Student: The target is a winged helix-turn-helix domain-containing protein from Parabacteroides: MLKVLSPKDFKLLYQLSEPLNQPVSREKLFQEIWEGKEAHDSLNNSISRLRKLLERDTTLSIDAVKGVGYILQKKTYSPHRN

The starting antibody Fv is: VH: QVQLQESGPGLVKPSETLSLTCTVSGFPASNISVHWVRQAPGKGLEWLGVILAGKIPEYNTPFTSRLTISVDTSKNQFSLKLSSVTAADTAVYYCARLDFSDDNHWGQGTLVTVSS VL: EIVLTQSPDFQSVTPKEKVTITCRASQSVSDSLHWYQQKPDQSPKLLIKHASTLQSGIPSRFSGSGSGTDFTLTINSLEAEDAATYYCQQIFEVPWTFGQGTKLEIK

Structure prediction before any mutation:
């Protein structure tokens, strides 16, 4: 029983996890996933699907970074998180 | 500075499970995605799958029923298990971090021979 | 699955000549196409990323071009150390796939 991400959802998750715990700009996401087109609605929908996919893992969150893009954070052990 | 190194038995009997470990140094395994790629002797490269964000595996279609990619963050290690092997699974197996915004880091590869 | 077909499969070339290797994708991969060099008993080495961007530390005699379905790796003035097998790779969609490889030998 394998869960297969859609092509764009896979690309988005991959971009956010390379670099994990660092913001990725919307511009980079559009370049890497939508061939440079400003696909804001598609990006928003993909983020929503990934948030739902990850919702049961309390160590992972996808957060918007105002004026920049998105960050996937994984809480392993961080003094800044306490 | 990321370094990856594959390890595991070089010989596996048909029908058994091939089990490999990829040890990561220079970076927390929990913070990277690791791919597995193999190469049969004299043949090309075959992408097997990836584990994203140390959590979510994605497998190449022919391997979905036989392949498990996992991570042990406490040991800073990734694992590959391929069940029900045949001679067609004889290959050099690589683990790799594939970062096309910067650089790739490949392990040295380990040969696994499937033979009676 | 996106199939990548390289041409030629094999080429024997004289040093200092220009070498061209092509990679054709069965459907558009945009610029999500990378090139690798692999020498015997070594892991693949990234040469070109995103169709045309030269990887840091790779000699400038290597270049890449193309977009969509047709891509080219060029070696301007081949050196003896360039004898290797070359692979293209697409990462436009999973499963990620490689071309079958192009082996270059020195005459």
């Amino acid at each position: 029983m394998l869960k297969v991400l859609s092509p764009k959802d896979f690309k988005l998750l991959y971009q956010l996890s390379e670099p994990l715990n660092q913001p990725v700009s919307r511009e980079k996401l559009f370049q890497e996933i939508w061939e440079g087109k400003e696909a804001h609605d598609s990006l928003n929908n993909s983020i929503s699907r990934l948030r739902k996919l990850l919702e049961r893992d309390t160590t992972l969150s996808i957060d918007a970074v105002k004026g920049v893009g998105y960050i996937l954070q994984k809480k392993t052990y961080s003094p800044h998180r306490n | 500075q990321v370094q990856l190194q594959e390890s595991g038995p070089g010989l596996v009997k048909p029908s058994e499970t091939l089990s490999l470990t990829c040890t990561v140094s220079g970076f927390p395994a929990s913070n990277i995605s690791v791919h597995w790629v193999r190469q049969a002797p004299g043949k090309g490269l075959e992408w097997l799958g990836v584990i994203l964000a140390g959590k979510i595996p994605e497998y190449n279609t022919p391997f979905t029923s036989r392949l498990t990619i996992s991570v042990d963050t406490s040991k800073n290690q990734f694992s590959l298990k391929l069940s029900s092997v045949t001679a067609a699974d004889t290959a050099v197996y690589y683990c790799a971090r594939l970062d096309f915004s910067d650089d790739n880091h490949w392990g040295q590869g380990t040969l696994v021979t499937v033979s009676s | 699955e996106i199939v990548l077909t390289q041409s030629p499969d094999f080429q024997s070339v004289t040093p200092k000549e220009k070498v061209t290797i092509t990679c054709r994708a069965s459907q558009s991969v945009s610029d999500s196409l990378h090139w690798y060099q692999q020498k015997p008993d070594q892991s693949p080495k990234l040469l070109i990323k995103h169709a045309s961007t030269l990887q840091s530390g790779i000699p400038s005699r290597f270049s890449g071009s193309g977009s969509g379905t047709d891509f080219t790796l060029t070696i301007n003035s081949l050196e003896a150390e360039d004898a290797a097998t070359y692979y293209c790779q697409q990462i436009f969609e999973v499963p990620w796939t490689f071309g079958q490889g192009t082996k270059l030998e020195i005459k």

How does it sit?

Tutor: All structures and outcomes here are computed, not measured. Numbering is sequential along each chain; binder residues carry VH or VL, and unprefixed residues are the target's. VH L52 and VL W96 cover F10 and Y14 on a helix, VH H35 hydrogen-bonds to Y14, and VH R97 forms a salt bridge with loop residue E18.

Student: Consider VH S33A with VL S30Y. Does that raise, lower or preserve binding?

Tutor: It lowers predicted binding sharply. Alanine removes the CDR-H1 hydroxyl that bonds to S17, while tyrosine enlarges a residue grazing E35. No reliable pose emerges, so the cause is unclear.

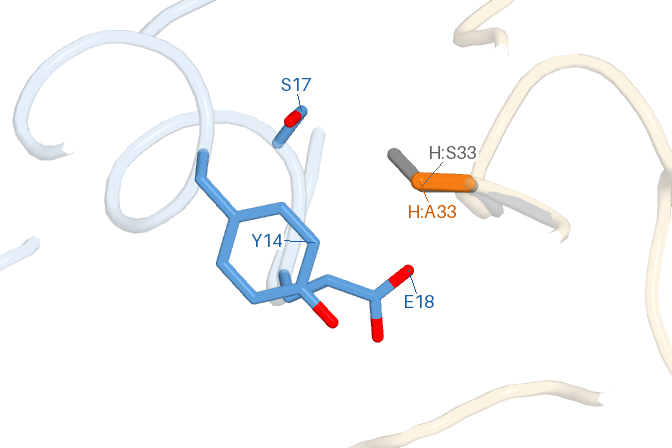
VH S33A overlaid on the earlier pose, with the old side chain gray, the new orange, and target Y14, S17 and E18 blue. The close-ups each come from a single predicted structure, whose polar contacts are dashed; the description keeps to bonds found in a majority of the models.

Student: Is the variant with VH S30W, S33L, A53Y and L98F a better binder?

Tutor: No, it is predicted to be far poorer. All four add bulk around Y14, S17 and L20. Crowding is plausible, but there is no dependable structure to confirm it.

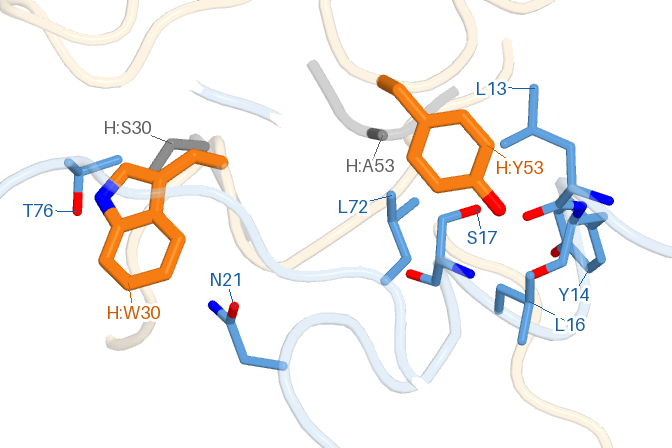
VH A53Y and S30W overlaid on the earlier pose, near L13, S17 and N21.

Student: Are VH S33A, A53G and D99G with VL V94L likely to strengthen binding?

Tutor: Yes, the prediction improves, making this the baseline. The pose shifts: VH G53 makes a backbone hydrogen bond to K74, and VL L94 reaches L2 as well as F10. Removing VH D99 may relieve repulsion from E18, though no mutation earns the credit alone.

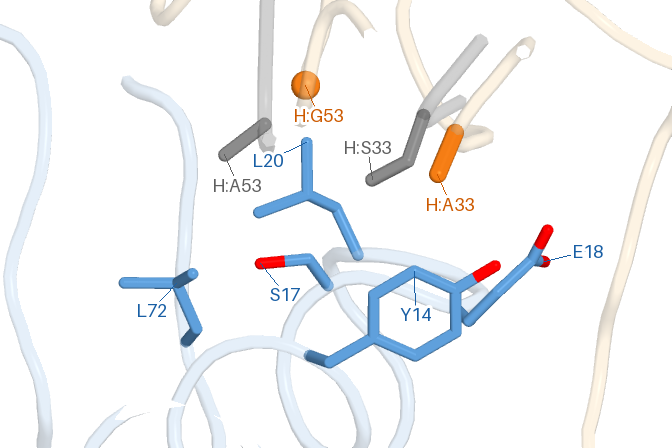
VH S33A and A53G near S17, E18 and L20.

Student: Is the interaction reinforced by VH E58D, G99L and F100H with VL L94F?

Tutor: No, it is predicted to be badly undermined, with no trustworthy pose. Shortening VH E58 could strain its salt bridge to K3, and histidine may not match VH F100's packing on Y14 and Q15.

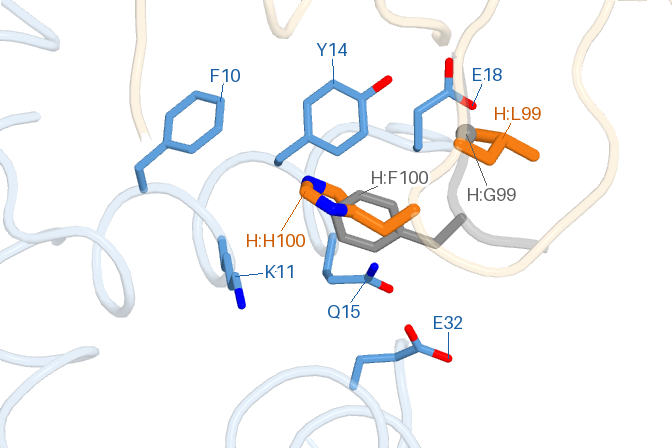
VH F100H and G99L near Y14, Q15 and E18.

Student: Would you keep or drop VH A33H with H35V?

Tutor: Drop it; modelled binding suffers. The new histidine bonds to S17 and the Y14 backbone, but valine gives up VH H35's hydrogen bond and packing with Y14, which may outweigh that gain.

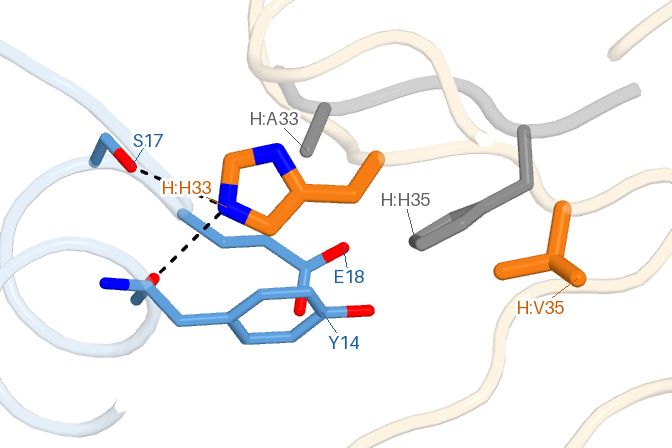
VH A33H and H35V beside Y14, S17 and E18.

Student: Do VH F100W and VL L94W make the binder less effective?

Tutor: Yes, less effective in the prediction. VH W100 keeps the same partners, but VL W94 trades L2 for Y14, and VH E58 loses its bonds to the M1 and L2 backbone. That suggests a looser hold on the target's N-terminus.

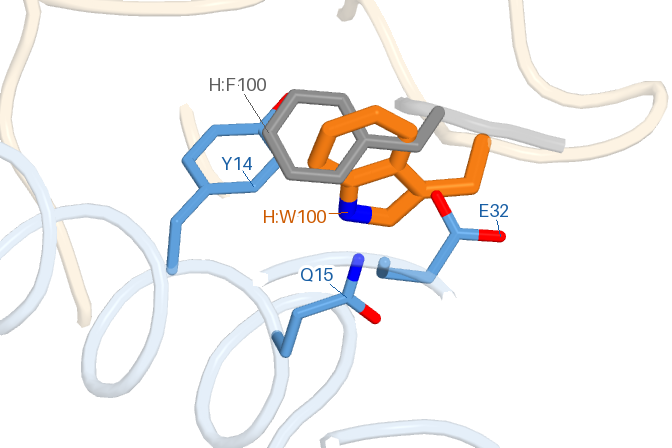
VH F100W near Y14, Q15 and E32.

Student: Consider VH L52T with VL W96M. Does binding rise, fall or hold?

Tutor: Computed binding falls steeply, leaving no reliable pose. The original residues together cover L2, F10, L13 and Y14, and smaller replacements probably leave that hydrophobic patch poorly filled.

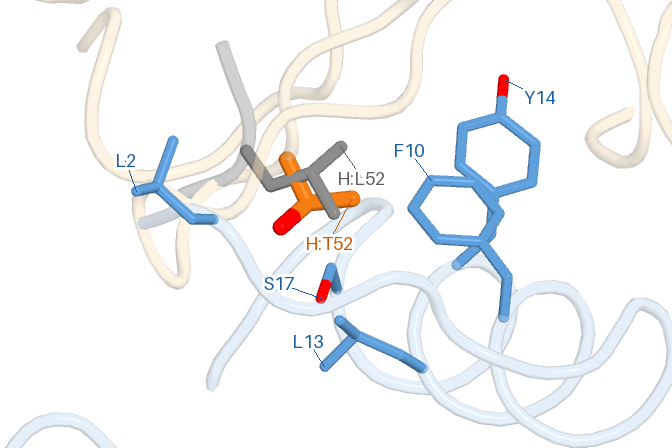
VH L52T near L2, F10, L13 and Y14.

Student: Does VH I32P with L52I beat the baseline?

Tutor: No, it is modelled as much poorer. Proline loses the packing on E18, and neighbouring VH A33 loses its backbone bond there, perhaps through loop distortion. Isoleucine gains F10 but gives up L2 and Y14.

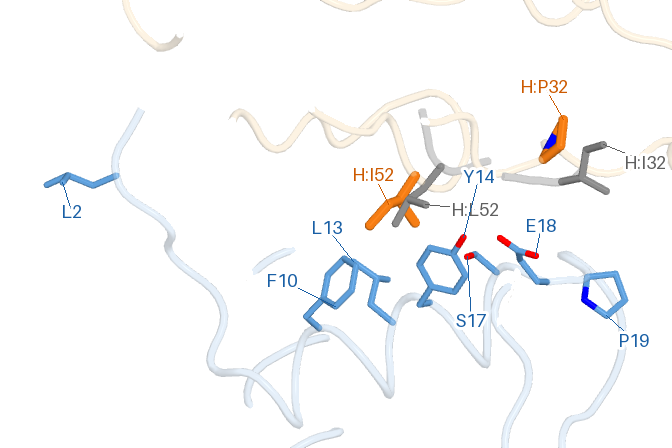
VH L52I and I32P near F10, L13 and E18.

Student: Is VH A33L with VL E93Y likely to strengthen binding?

Tutor: Yes, predicted binding improves, and both carry forward. Leucine adds packing on S17 while keeping the backbone bond to E18. In CDR-L3, tyrosine rests against P7, which glutamate only grazed. Aromatic rings suit proline, but either mutation could be responsible.

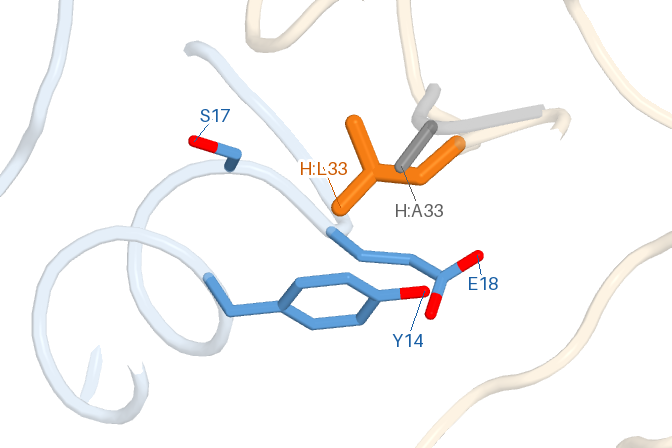
VH A33L beside Y14, S17 and E18.

Student: Would VH R97L and L98V reinforce the interaction?

Tutor: No, they are expected to undermine it severely. There is no credible pose, but leucine cannot replace arginine's salt bridge to E18. That seems the likelier cause, since VH L98 only brushes Y14.

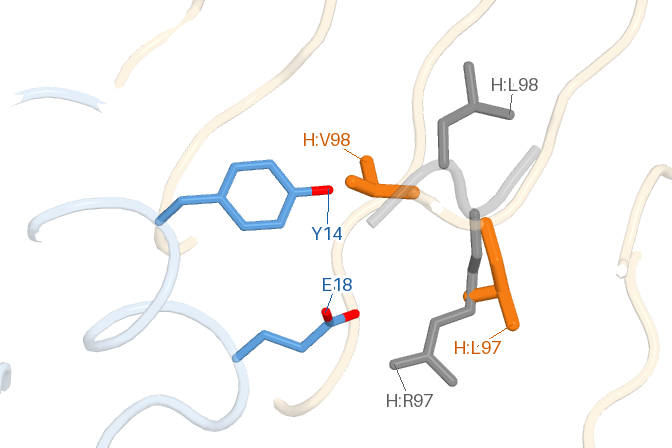
VH L98V and R97L overlaid on the earlier pose, near Y14 and E18.

Student: Keep or drop VH N31V with K55W?

Tutor: Drop it; predicted binding declines. Valine still meets P19, and tryptophan touches D57 and K74 besides L60. VH I56 loses L2, but the contacts don't clearly explain the result.

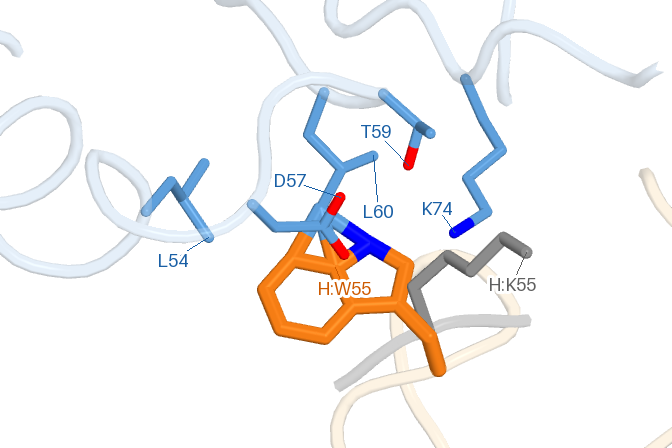
VH K55W near D57, L60 and K74.

Student: Do VH S30G and L33F render the binder less effective?

Tutor: Yes, according to the prediction. Glycine remains peripheral, but VH F33 loses the packing and backbone bond with E18, and VH L52 leaves F10 and Y14 as the pose shifts. The ring may fit poorly here.

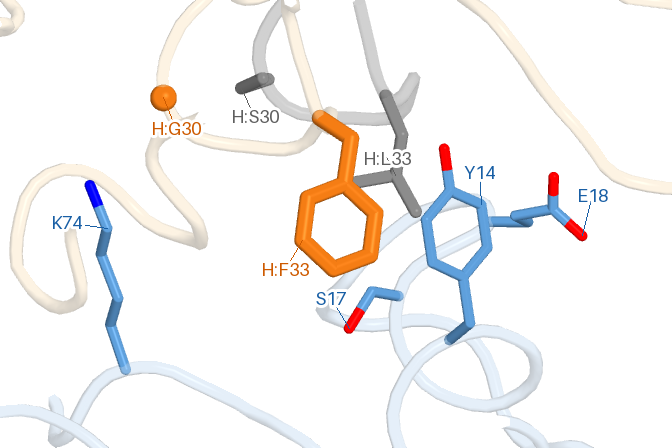
VH L33F and S30G near Y14, S17, E18 and K74.

Student: Consider VH I32L, I56L, L98V and F100Q. What happens to binding?

Tutor: Modelled binding drops greatly. Glutamine abandons F10, K11 and Y14 for Q15 and K28, VH L56 only skims L2 and L54, and VH H35 loses its bond to Y14. Reduced hydrophobic cover is a plausible cause.

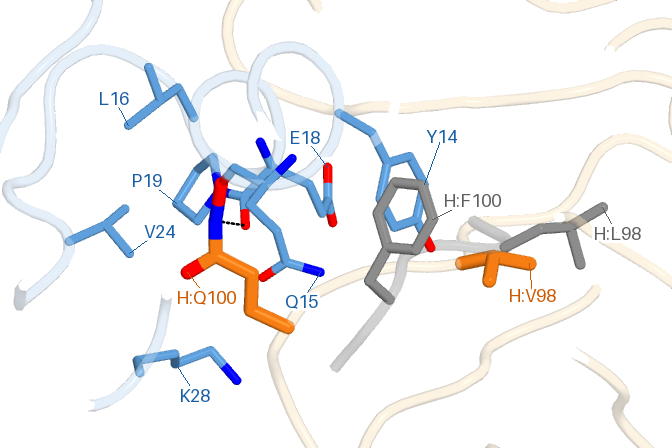
VH F100Q and L98V near Y14, Q15 and K28, with the old binder overlaid on the new pose.

Student: Is VH N31S with L33S a better binder than the baseline?

Tutor: Yes, it is predicted to be better and becomes the baseline. VH S31 sits more lightly against P19. The restored VH S33 hydrogen-bonds to S17 while retaining Y14 and E18, so a small hydroxyl may suit this spot, though its effect isn't isolated.

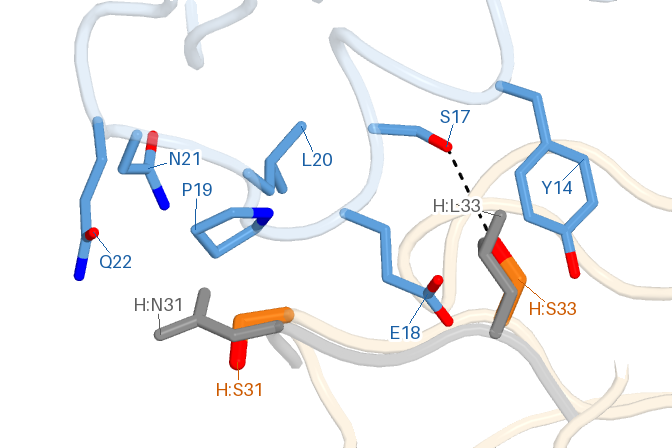
VH L33S and N31S near S17, E18 and P19.

Student: Are VH H35R and VL W96V likely to strengthen binding?

Tutor: No, they are predicted to weaken it drastically, and no convincing pose remains. Arginine probably cannot reproduce histidine's bond to Y14, and valine offers F10 much less surface than tryptophan.

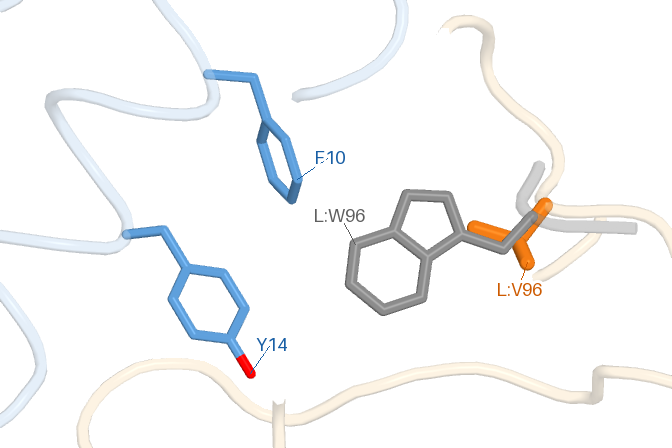
VL W96V overlaid on the earlier pose, beside F10 and Y14.

Student: Is the interaction reinforced by VH L52F and F100I?

Tutor: No, the model has it heavily undermined. VH F52 swaps L13 for F10, VH I100 loses F10, and VH E58 and T61 lose their bonds to K3. Shape seems to matter here beyond hydrophobicity.

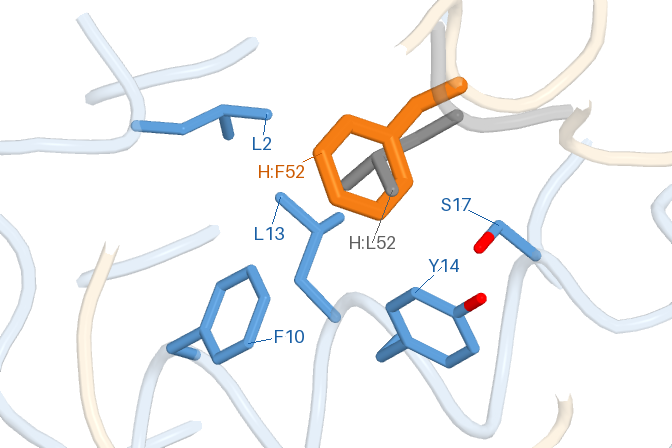
VH L52F near L2, F10, L13 and Y14.

Student: Would you keep VH I32Y with G53L?

Tutor: Drop it; computed binding suffers badly. Tyrosine gains packing on E18 and P19, and leucine on S17 and L20. However, the pose shifts, breaking VH S33's bond to S17 and bringing VH K55 near the like-charged K74. The added bulk may displace the binder.

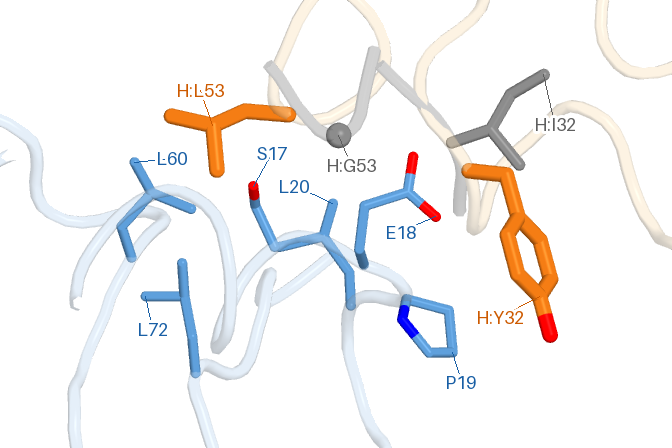
VH G53L and I32Y near S17, E18, P19 and L20.

Student: Do VH K55I and E58A make the binder less effective?

Tutor: No, it is predicted to be about equally effective, so the baseline stays. Alanine loses the bonds to the backbone of M1, L2 and K3, while isoleucine adds packing on L20 and K74. These effects may cancel.

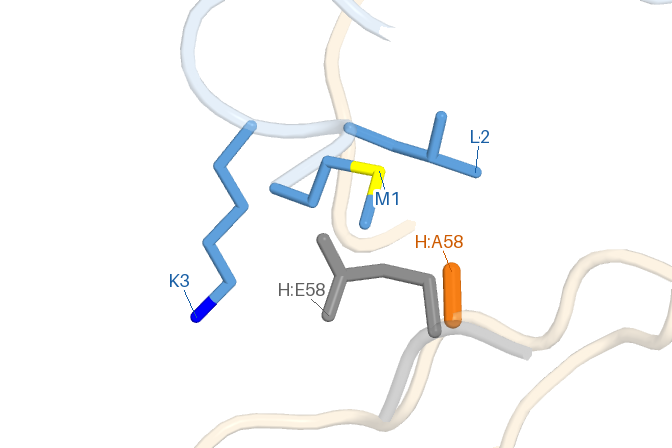
VH E58A beside M1, L2 and K3.

Student: Which design comes out best?

Tutor: The one carrying VH N31S, A53G and D99G with VL E93Y and V94L: VH: QVQLQESGPGLVKPSETLSLTCTVSGFPASSISVHWVRQAPGKGLEWLGVILGGKIPEYNTPFTSRLTISVDTSKNQFSLKLSSVTAADTAVYYCARLGFSDDNHWGQGTLVTVSS VL: EIVLTQSPDFQSVTPKEKVTITCRASQSVSDSLHWYQQKPDQSPKLLIKHASTLQSGIPSRFSGSGSGTDFTLTINSLEAEDAATYYCQQIFYLPWTFGQGTKLEIK

It is predicted to bind far better than the start, with moderate confidence in its interface.

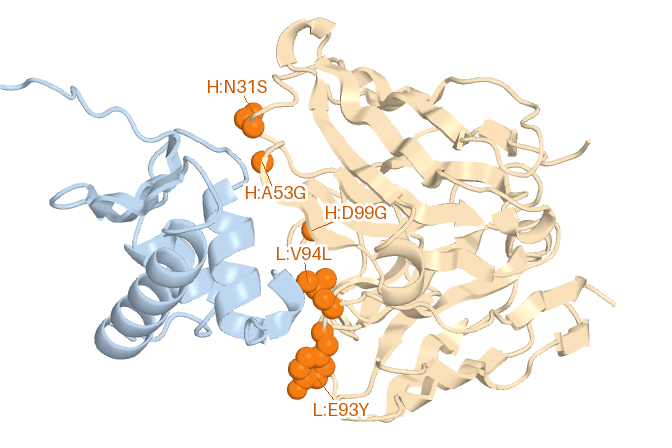
The final complex, with the target pale blue, the binder pale orange and side chains differing from the start as orange spheres.

Student: So what does this target want?

Tutor: The predictions favor well-fitted hydrophobic cover over F10, L13 and Y14, supplied by VH L52, VH F100 and VL W96. Alongside it they favor VL L94 against L2 and an aromatic VL Y93 against P7. The preferred polar partners are VH H35 for Y14, a small VH S33 for S17, and a positive VH R97 for E18.

They also favor glycine at VH 53 and 99, while VH 55 and 58 allow some variation. They disfavor rings at VH 33, an acid beside E18, and shrinking or reshaping the hydrophobic core. Because mutations come in groups, each single-position preference remains an inference.